Mutating a nanobody against a Listeriaceae Crp/Fnr family transcriptional regulator

Target, the Crp/Fnr family regulator: MMNFFEFHENILRDDFFEKYLDDKLSKKSKKIITKVYYTDKNKVAIIKSGLFICERQSIILKKGDYIYNQDTELVAIETGEIQEFNVTELVSLLEKEELLSNFYLVLVNQYYKRIHFLKSMVSFSSRDRVKFLLERINVYATNELDVYDIGIRQVARFCNCSLNTVKKAM

Starting nanobody, numbered sequentially along the chain: QVQLQESGGGLVQAGGSLRLSCAASGNPISELSIGWYRQAPGKEREFVAAIFFDGSTEYADSVKGRFTISRDNAKNTVYLQMNSLKPEDTAVYYCASLLRGYWGQGTQVTVSS

Structure prediction before any mutation:
Amino acid sequence: MMNFFEFHENILRDDFFEKYLDDKLSKKSKKIITKVYYTDKNKVAIIKSGLFICERQSIILKKGDYIYNQDTELVAIETGEIQEFNVTELVSLLEKEELLSNFYLVLVNQYYKRIHFLKSMVSFSSRDRVKFLLERINVYATNELDVYDIGIRQVARFCNCSLNTVKKAM
Amino acid sequence: QVQLQESGGGLVQAGGSLRLSCAASGNPISELSIGWYRQAPGKEREFVAAIFFDGSTEYADSVKGRFTISRDNAKNTVYLQMNSLKPEDTAVYYCASLLRGYWGQGTQVTVSS
């Protein structure tokens, strides 16, 4: 039986899903995303590579991050690969394999970090929100990105500020 | 203009500890967000840890629980405390500002088995 840390490492490996879970899941897909990805409340998505944002929720998503059972749109900051699963099918499999609590612990930890990130954002001035976003994106980005690389409208919506504020943050 | 200088690297046995320093000049460290990155021979540079201007921190999964990033505003320095070191932690470690691209020169960390 896998422990929590072993599960987390294995679920991120490409061959884990293809070798261990692939034969057991019929409603899955793997997609290369260059611009926009849409998901819905019957899916679980995991970021396998690339860098994404959700503007509506002010979330940055990188390798290992999940979007669980919700309608949302992600914008690719860097082209990446997203693995999708049907939520009911994945949950049923993880329950049979006695991994469901591990999966939910990963989700809880990720969503806690997303809430904490949002709490930080609301405490800042508009300019500091843009700076904060850029700095966090640049932790994970392959090359340093500015607001034009991300998209000034995307940054403005993410940070809840005017386009002028975004341009001045440069 | 910001200048960053790493120090504290060296040779250590597996299981040991080191503390790296990133001294800043040109700006107060309290106004900067500083990241530590590392690069092993033949590998791409990878993120290790960051401390942001608001004092919050972020760690790579591979170092969580073993490494701690901190800031001393009086000394204008960011530290990376590295505990329970493993041979796979061997790399050149760089500190960098997370915006504007200021990088230190790097300091070698070697962990022997």

All structures and outcomes here are computed predictions about the binding interface, not measurements.

1. Would ordering F52Y/G101N give me a better binder than the starting design? Prediction: yes, a better one. In CDR2, Y52 lies against target E135, R136 and V139, just as F52 does. In CDR3, N101 gives up glycine's backbone hydrogen bond to target E144, while binder R100 now bonds to the backbone of target N138. Neither mutation can be credited alone, and the pair becomes the baseline.

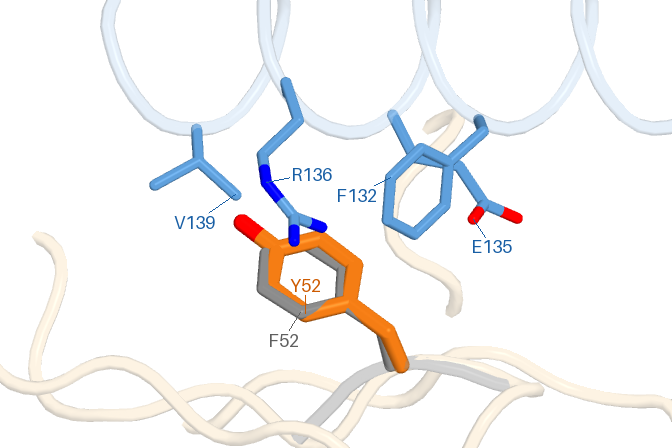
F52Y with target F132, E135, R136 and V139 (old side chain gray, new one orange, target residues blue). Dashes in these pictures mark polar contacts in a single prediction; the text goes by what most predictions agree on, which may be fewer bonds.

2. I need a binder at least as good as the baseline. Does Y52K/E58V/R100I clear that bar? Prediction: no, it falls far short. No reliable binding pose emerges. The variant removes the ring at 52, the CDR2 glutamate that hydrogen-bonds to target Y140, and the arginine that meets target N138 and E144. Any of these losses could matter.

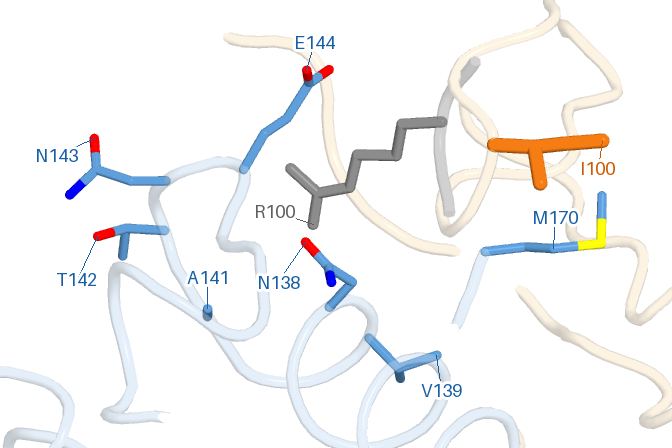
R100I, overlaid on the earlier pose, with target N138, E144 and M170.

3. Does S33G favour or disfavour binding? Prediction: it favours binding. In CDR1, S33 touches and hydrogen-bonds to target E135; G33 bonds to it through the backbone. Binder F53 adds its own backbone bond to E135, and binder D54 gains a salt bridge with target R136. Removing the side chain probably lets the glutamate settle against the nanobody's main chain. S33G joins the baseline.

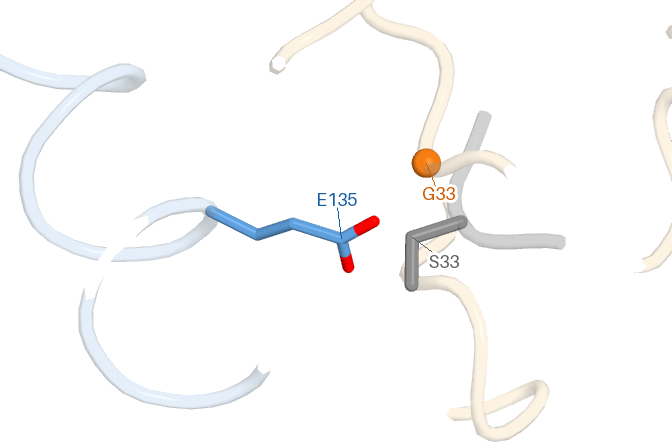
S33G with target E135.

4. Would F53V/L99N bind less well than the baseline? Prediction: yes, much less well. F53 in CDR2 spreads across target F124, D128, K131, F132 and E135, whereas valine reaches only F124. L99 in CDR3 rests on target K131, L134 and E135, whereas asparagine merely grazes E144. Shrinking one side chain and making the other polar probably uncovers too much nonpolar surface.

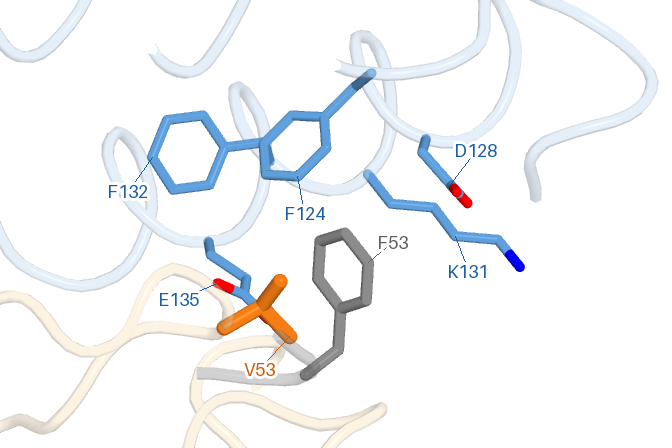
F53V with target F124, D128, K131, F132 and E135.

5. Would ordering Y52E/F53M/L98Y give me a better binder than I have now? Prediction: no, a far worse one. The model cannot place it with confidence. Both CDR2 rings are gone, an acid replaces the tyrosine beside target E135, and a bulkier residue replaces L98, which lies on target E135 and V139 from CDR3. Charge repulsion and poor fit are plausible causes.

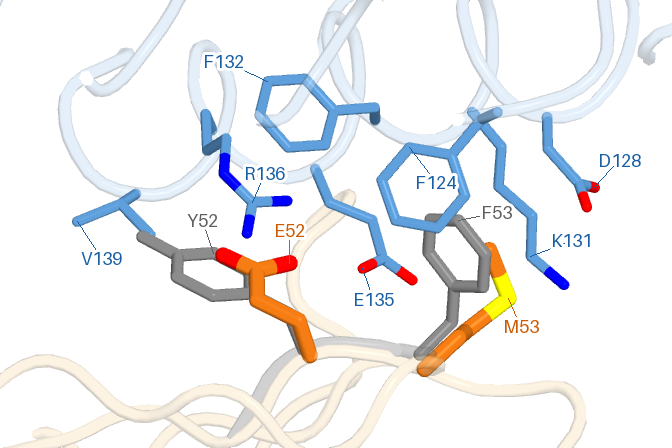
F53M and Y52E, overlaid on the earlier pose, with target F124, F132, E135, R136 and V139.

6. Does A50I at least match the baseline? Prediction: no, it falls well short. A50 in CDR2 only brushes target V139, and isoleucine presses against it. Binder L98 meanwhile loses target E135 and meets N138. The extra bulk seems to disturb its neighbours, so a new hydrophobic contact need not be a gain.

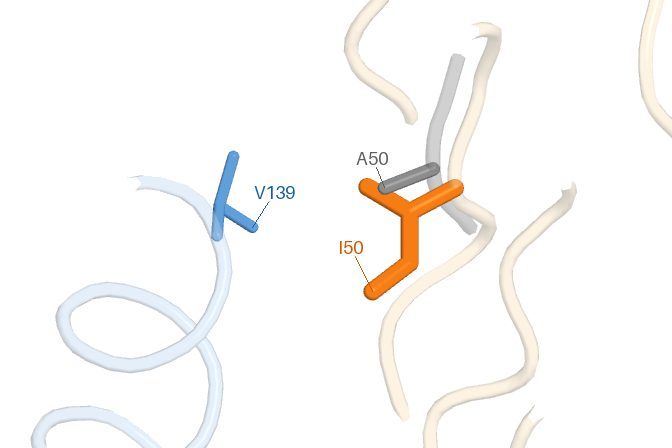
A50I with target V139.

7. Does Y52F/F53W/L99N help or hinder binding? Prediction: it hinders binding greatly. There is no dependable pose to inspect. Positions 52 and 53 stay aromatic, but tryptophan may be too large for the site by target F132, and asparagine again removes the leucine that covers target L134. These effects cannot be separated.

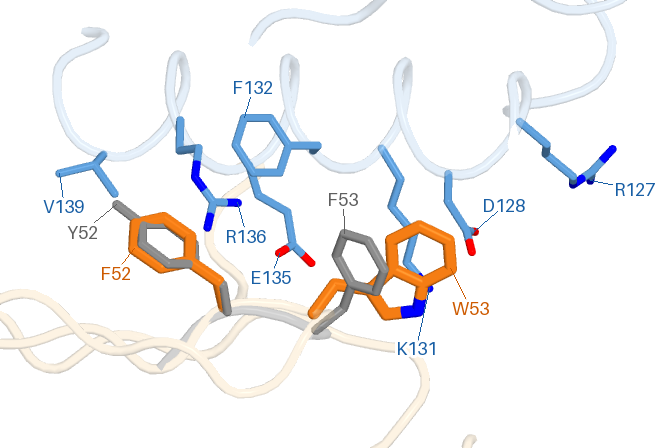
F53W and Y52F, overlaid on the earlier pose, with target K131, F132, E135, R136 and V139.

8. Would I29V/S56E/L99Y bind less well than the baseline? Prediction: no, it would bind better. Y99 keeps leucine's hold on target K131 and L134, loses E135, and hydrogen-bonds to the backbone of target A169. In CDR2, E56 trades serine's hydrogen bond to target R136 for a glancing contact. Position 29 in CDR1 has no lasting contact either way. Tyrosine's combination of ring and hydroxyl is a plausible source of the gain, though it is not isolated. All three mutations enter the baseline.

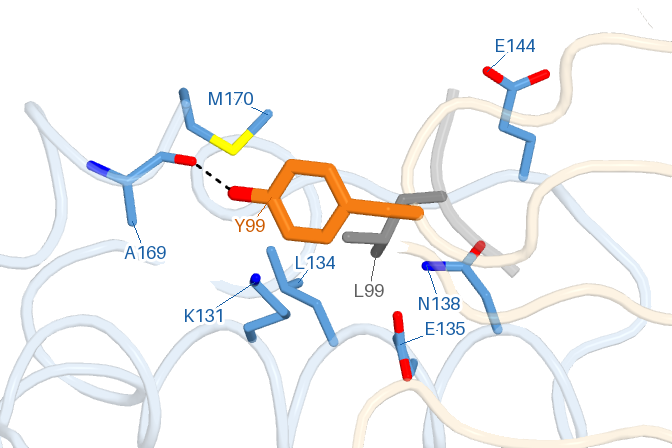
L99Y with target K131, L134, E135 and A169.

9. Would ordering Y52F/E56S improve on what I have now? Prediction: no, it gives a worse binder. F52 touches the same target residues as tyrosine, and S56 recovers its hydrogen bond to target R136. However, binder D54 loses its salt bridge with that arginine. This may contribute, but the contacts do not show which reversion is responsible.

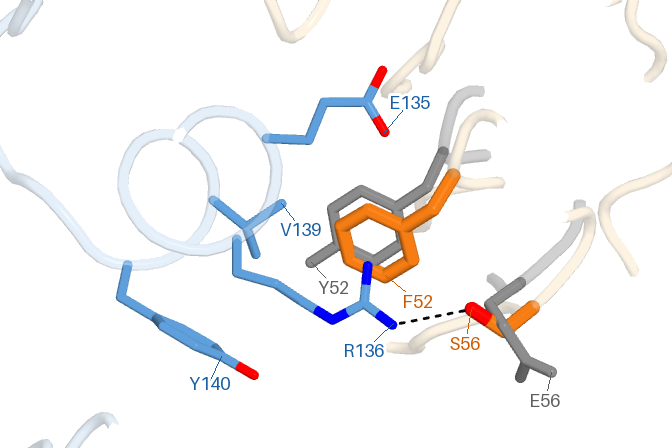
Y52F and E56S with target E135, R136, V139 and Y140.

10. Does Y52F/E56S/Y99W meet the bar set by the baseline? Prediction: no, it falls short. F52 keeps tyrosine's contacts and S56 again bonds to target R136. W99 still covers target K131 and L134 but lacks the bond to A169. Since the two reversions are unfavourable without it, tryptophan's own effect is unclear.

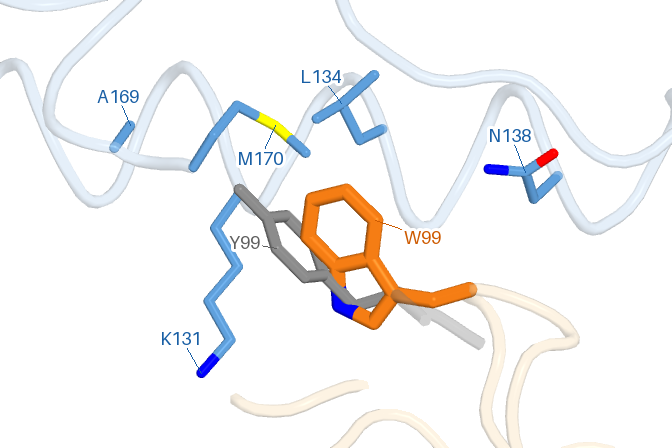
Y99W with target K131, L134 and A169.

11. Does L32W/L98E/Y99H favour or disfavour binding? Prediction: it strongly disfavours binding. L32 in CDR1 hardly reaches target E135, while W32 lies on K131, L134 and E135. Yet H99 holds no steady contact, and E98 loses target V139 while putting a negative charge beside E135. The added CDR1 surface apparently cannot make up for the CDR3 changes.

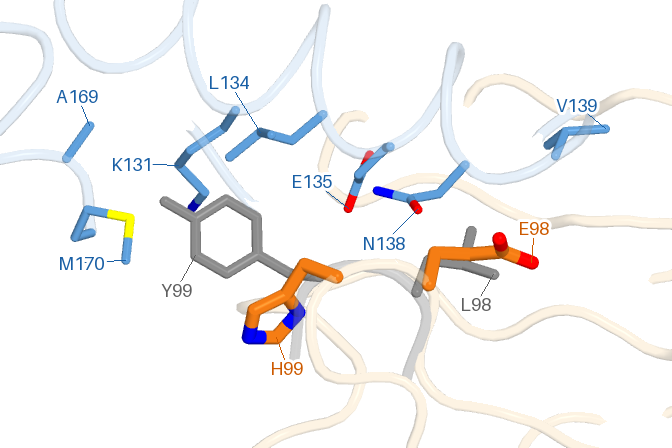
L98E and Y99H with target K131, L134, E135, V139 and A169.

12. Would Y52P/E58L bind less well than the baseline? Prediction: yes, less well. Proline keeps target R136 but no longer reaches E135 or V139. L58 touches V139, giving up glutamate's packing and hydrogen bond with target Y140. A nonpolar side chain cannot accept a bond from that tyrosine's hydroxyl, which may add to the cost of losing the ring at 52.

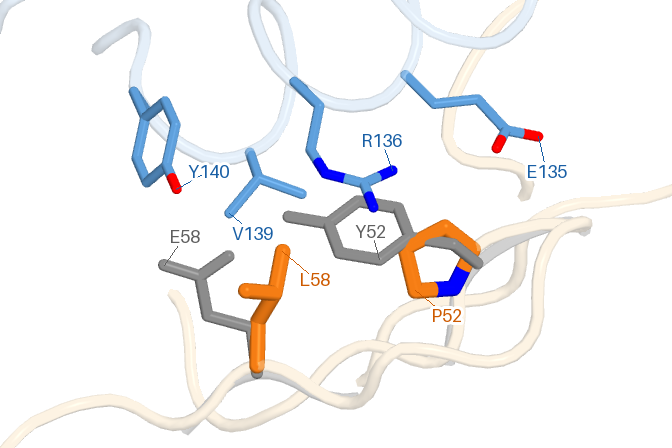
Y52P and E58L with target E135, R136, V139 and Y140.

13. Would ordering E56W get me a better binder? Prediction: no, a worse one. Tryptophan leaves target R136 and leans on target H116. Although E56 touches the arginine only lightly, its negative charge may suit that neighbourhood better than a large neutral ring does.

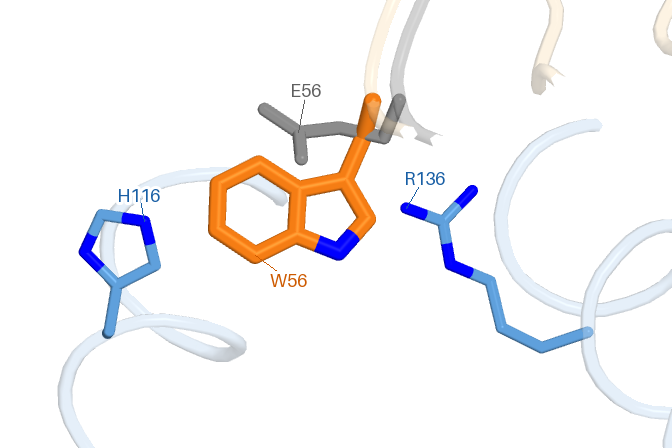
E56W with target H116 and R136.

14. Is Y52R/F53I/L98K at least as good as the baseline? Prediction: no, it is far worse. The model finds no convincing way to dock it. Positive charges might seem to suit target E135, but they replace side chains that also cover nonpolar V139, and R52 would sit near target R136. Isoleucine also removes the broad ring at 53.

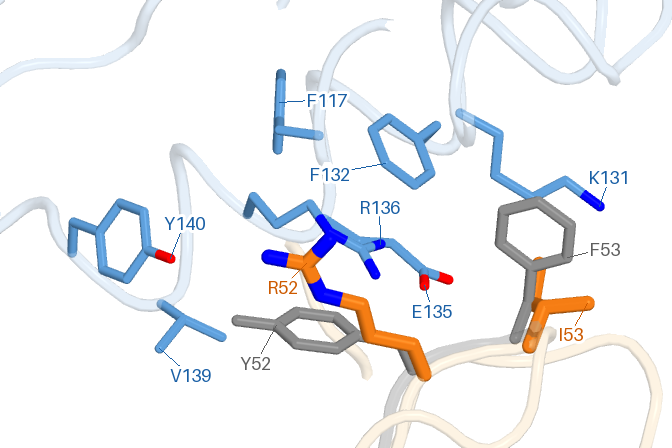
F53I and Y52R, overlaid on the earlier pose, with target F132, E135, R136 and V139.

15. Does A50L/F53L help or hinder binding? Prediction: it hinders binding greatly. L53 retains target F124, D128 and F132 and the backbone bond to E135, but no longer packs against K131 or E135. L50 gains target V139 as binder framework residue F47 loses it, suggesting crowding like that with A50I. A new salt bridge from binder E56 to target R136 does not compensate.

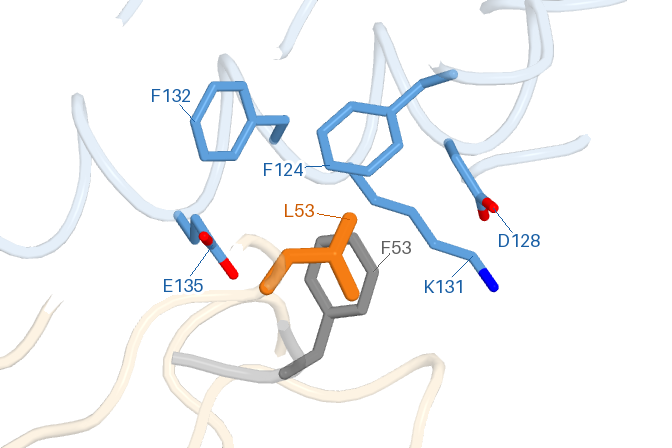
F53L with target F124, D128, K131, F132 and E135.

16. Would L32H/F53K/Y99W bind less well than the baseline? Prediction: yes, much less well. K53 forms a salt bridge with target D128 and still meets F124 and F132, but loses K131 and E135. W99 touches target A169 without tyrosine's hydrogen bond, and H32, like leucine, only skims the target. An ion pair seems a poor exchange for the phenyl ring, though the other mutations may share the cost.

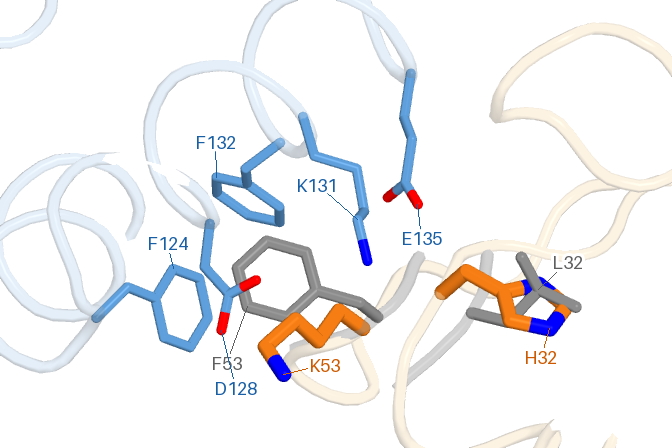
F53K and L32H, with the old binder overlaid on the new pose, beside target F124, D128, K131, F132 and E135.

17. Would ordering G33N/E56D give me a better binder than I have now? Prediction: no, a far worse one. Its placement on the target is uncertain. Asparagine puts a side chain back where glycine's backbone meets target E135, and aspartate shortens the acid near target R136. Crowding at 33 would fit the result with S33G, but remains an inference.

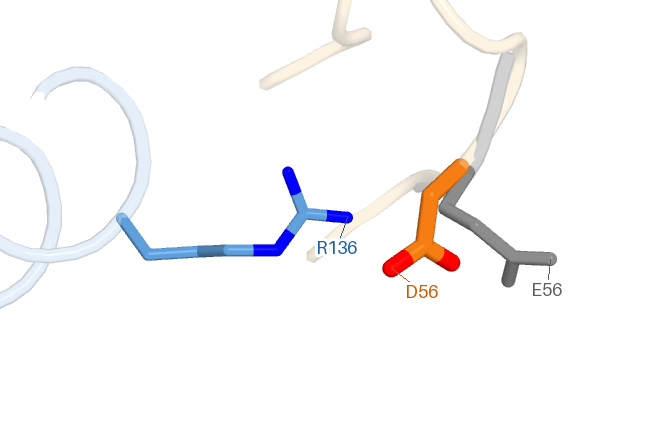
E56D, overlaid on the earlier pose, with target R136.

18. Does E58D/R100I clear the bar of the baseline? Prediction: no, it falls far short. D58 keeps the charge but scarcely reaches target Y140, and the hydrogen bond is lost. R100 rests on target M170 in the baseline, whereas I100 finds no stable partner. Side-chain length probably matters at one or both positions.

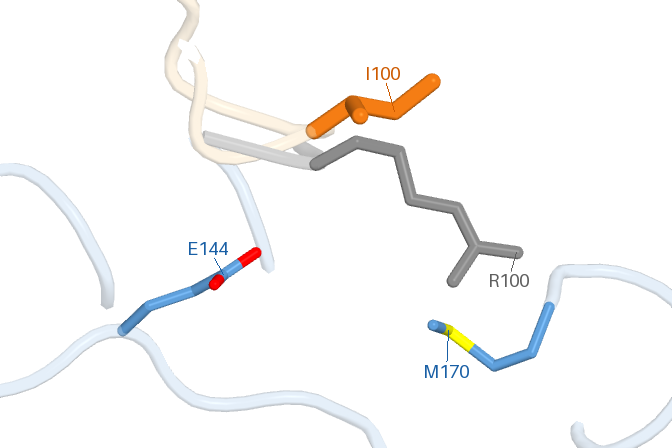
R100I with target E144 and M170.

The best design is variant 8, which carries I29V/S33G/F52Y/S56E/L99Y/G101N. Its modelled interface is confident, and it is predicted to bind far better than the starting nanobody.

Final sequence: QVQLQESGGGLVQAGGSLRLSCAASGNPVSELGIGWYRQAPGKEREFVAAIYFDGETEYADSVKGRFTISRDNAKNTVYLQMNSLKPEDTAVYYCASLYRNYWGQGTQVTVSS

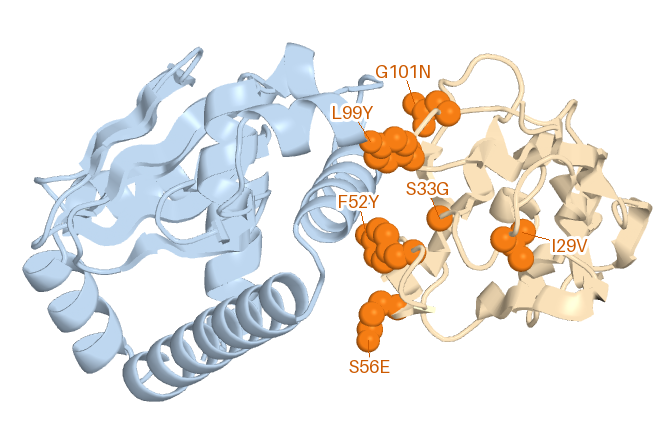
The final complex, with the target pale blue, the binder pale orange and side chains that differ from the start as orange spheres.

The predictions favour a binder that covers the target's helical stretch from D128 to Y140, with E135 at the centre. Glycine at binder position 33 lets that glutamate bond to the backbone at 33 and 53. Around it they favour phenylalanine at 53 over target F124, K131 and F132, tyrosine at 52 and leucine at 98 over target E135 and V139, and tyrosine at 99 over target K131 and L134, within bonding reach of A169.

At the edges, the favoured binder has D54 and E56 near target R136, a full-length glutamate at 58 for target Y140, and R100 against target M170. N101 also hydrogen-bonds to target E144 in the final model.

The predictions argue against enlarging A50 or putting tryptophan at 56, each tested alone. On evidence from combined mutations, they also discourage replacing F53, losing the ring at 52, placing a charge at 98, and using asparagine or histidine at 99. They favour preserving the fit around target E135 over adding bulk or charge for one more contact.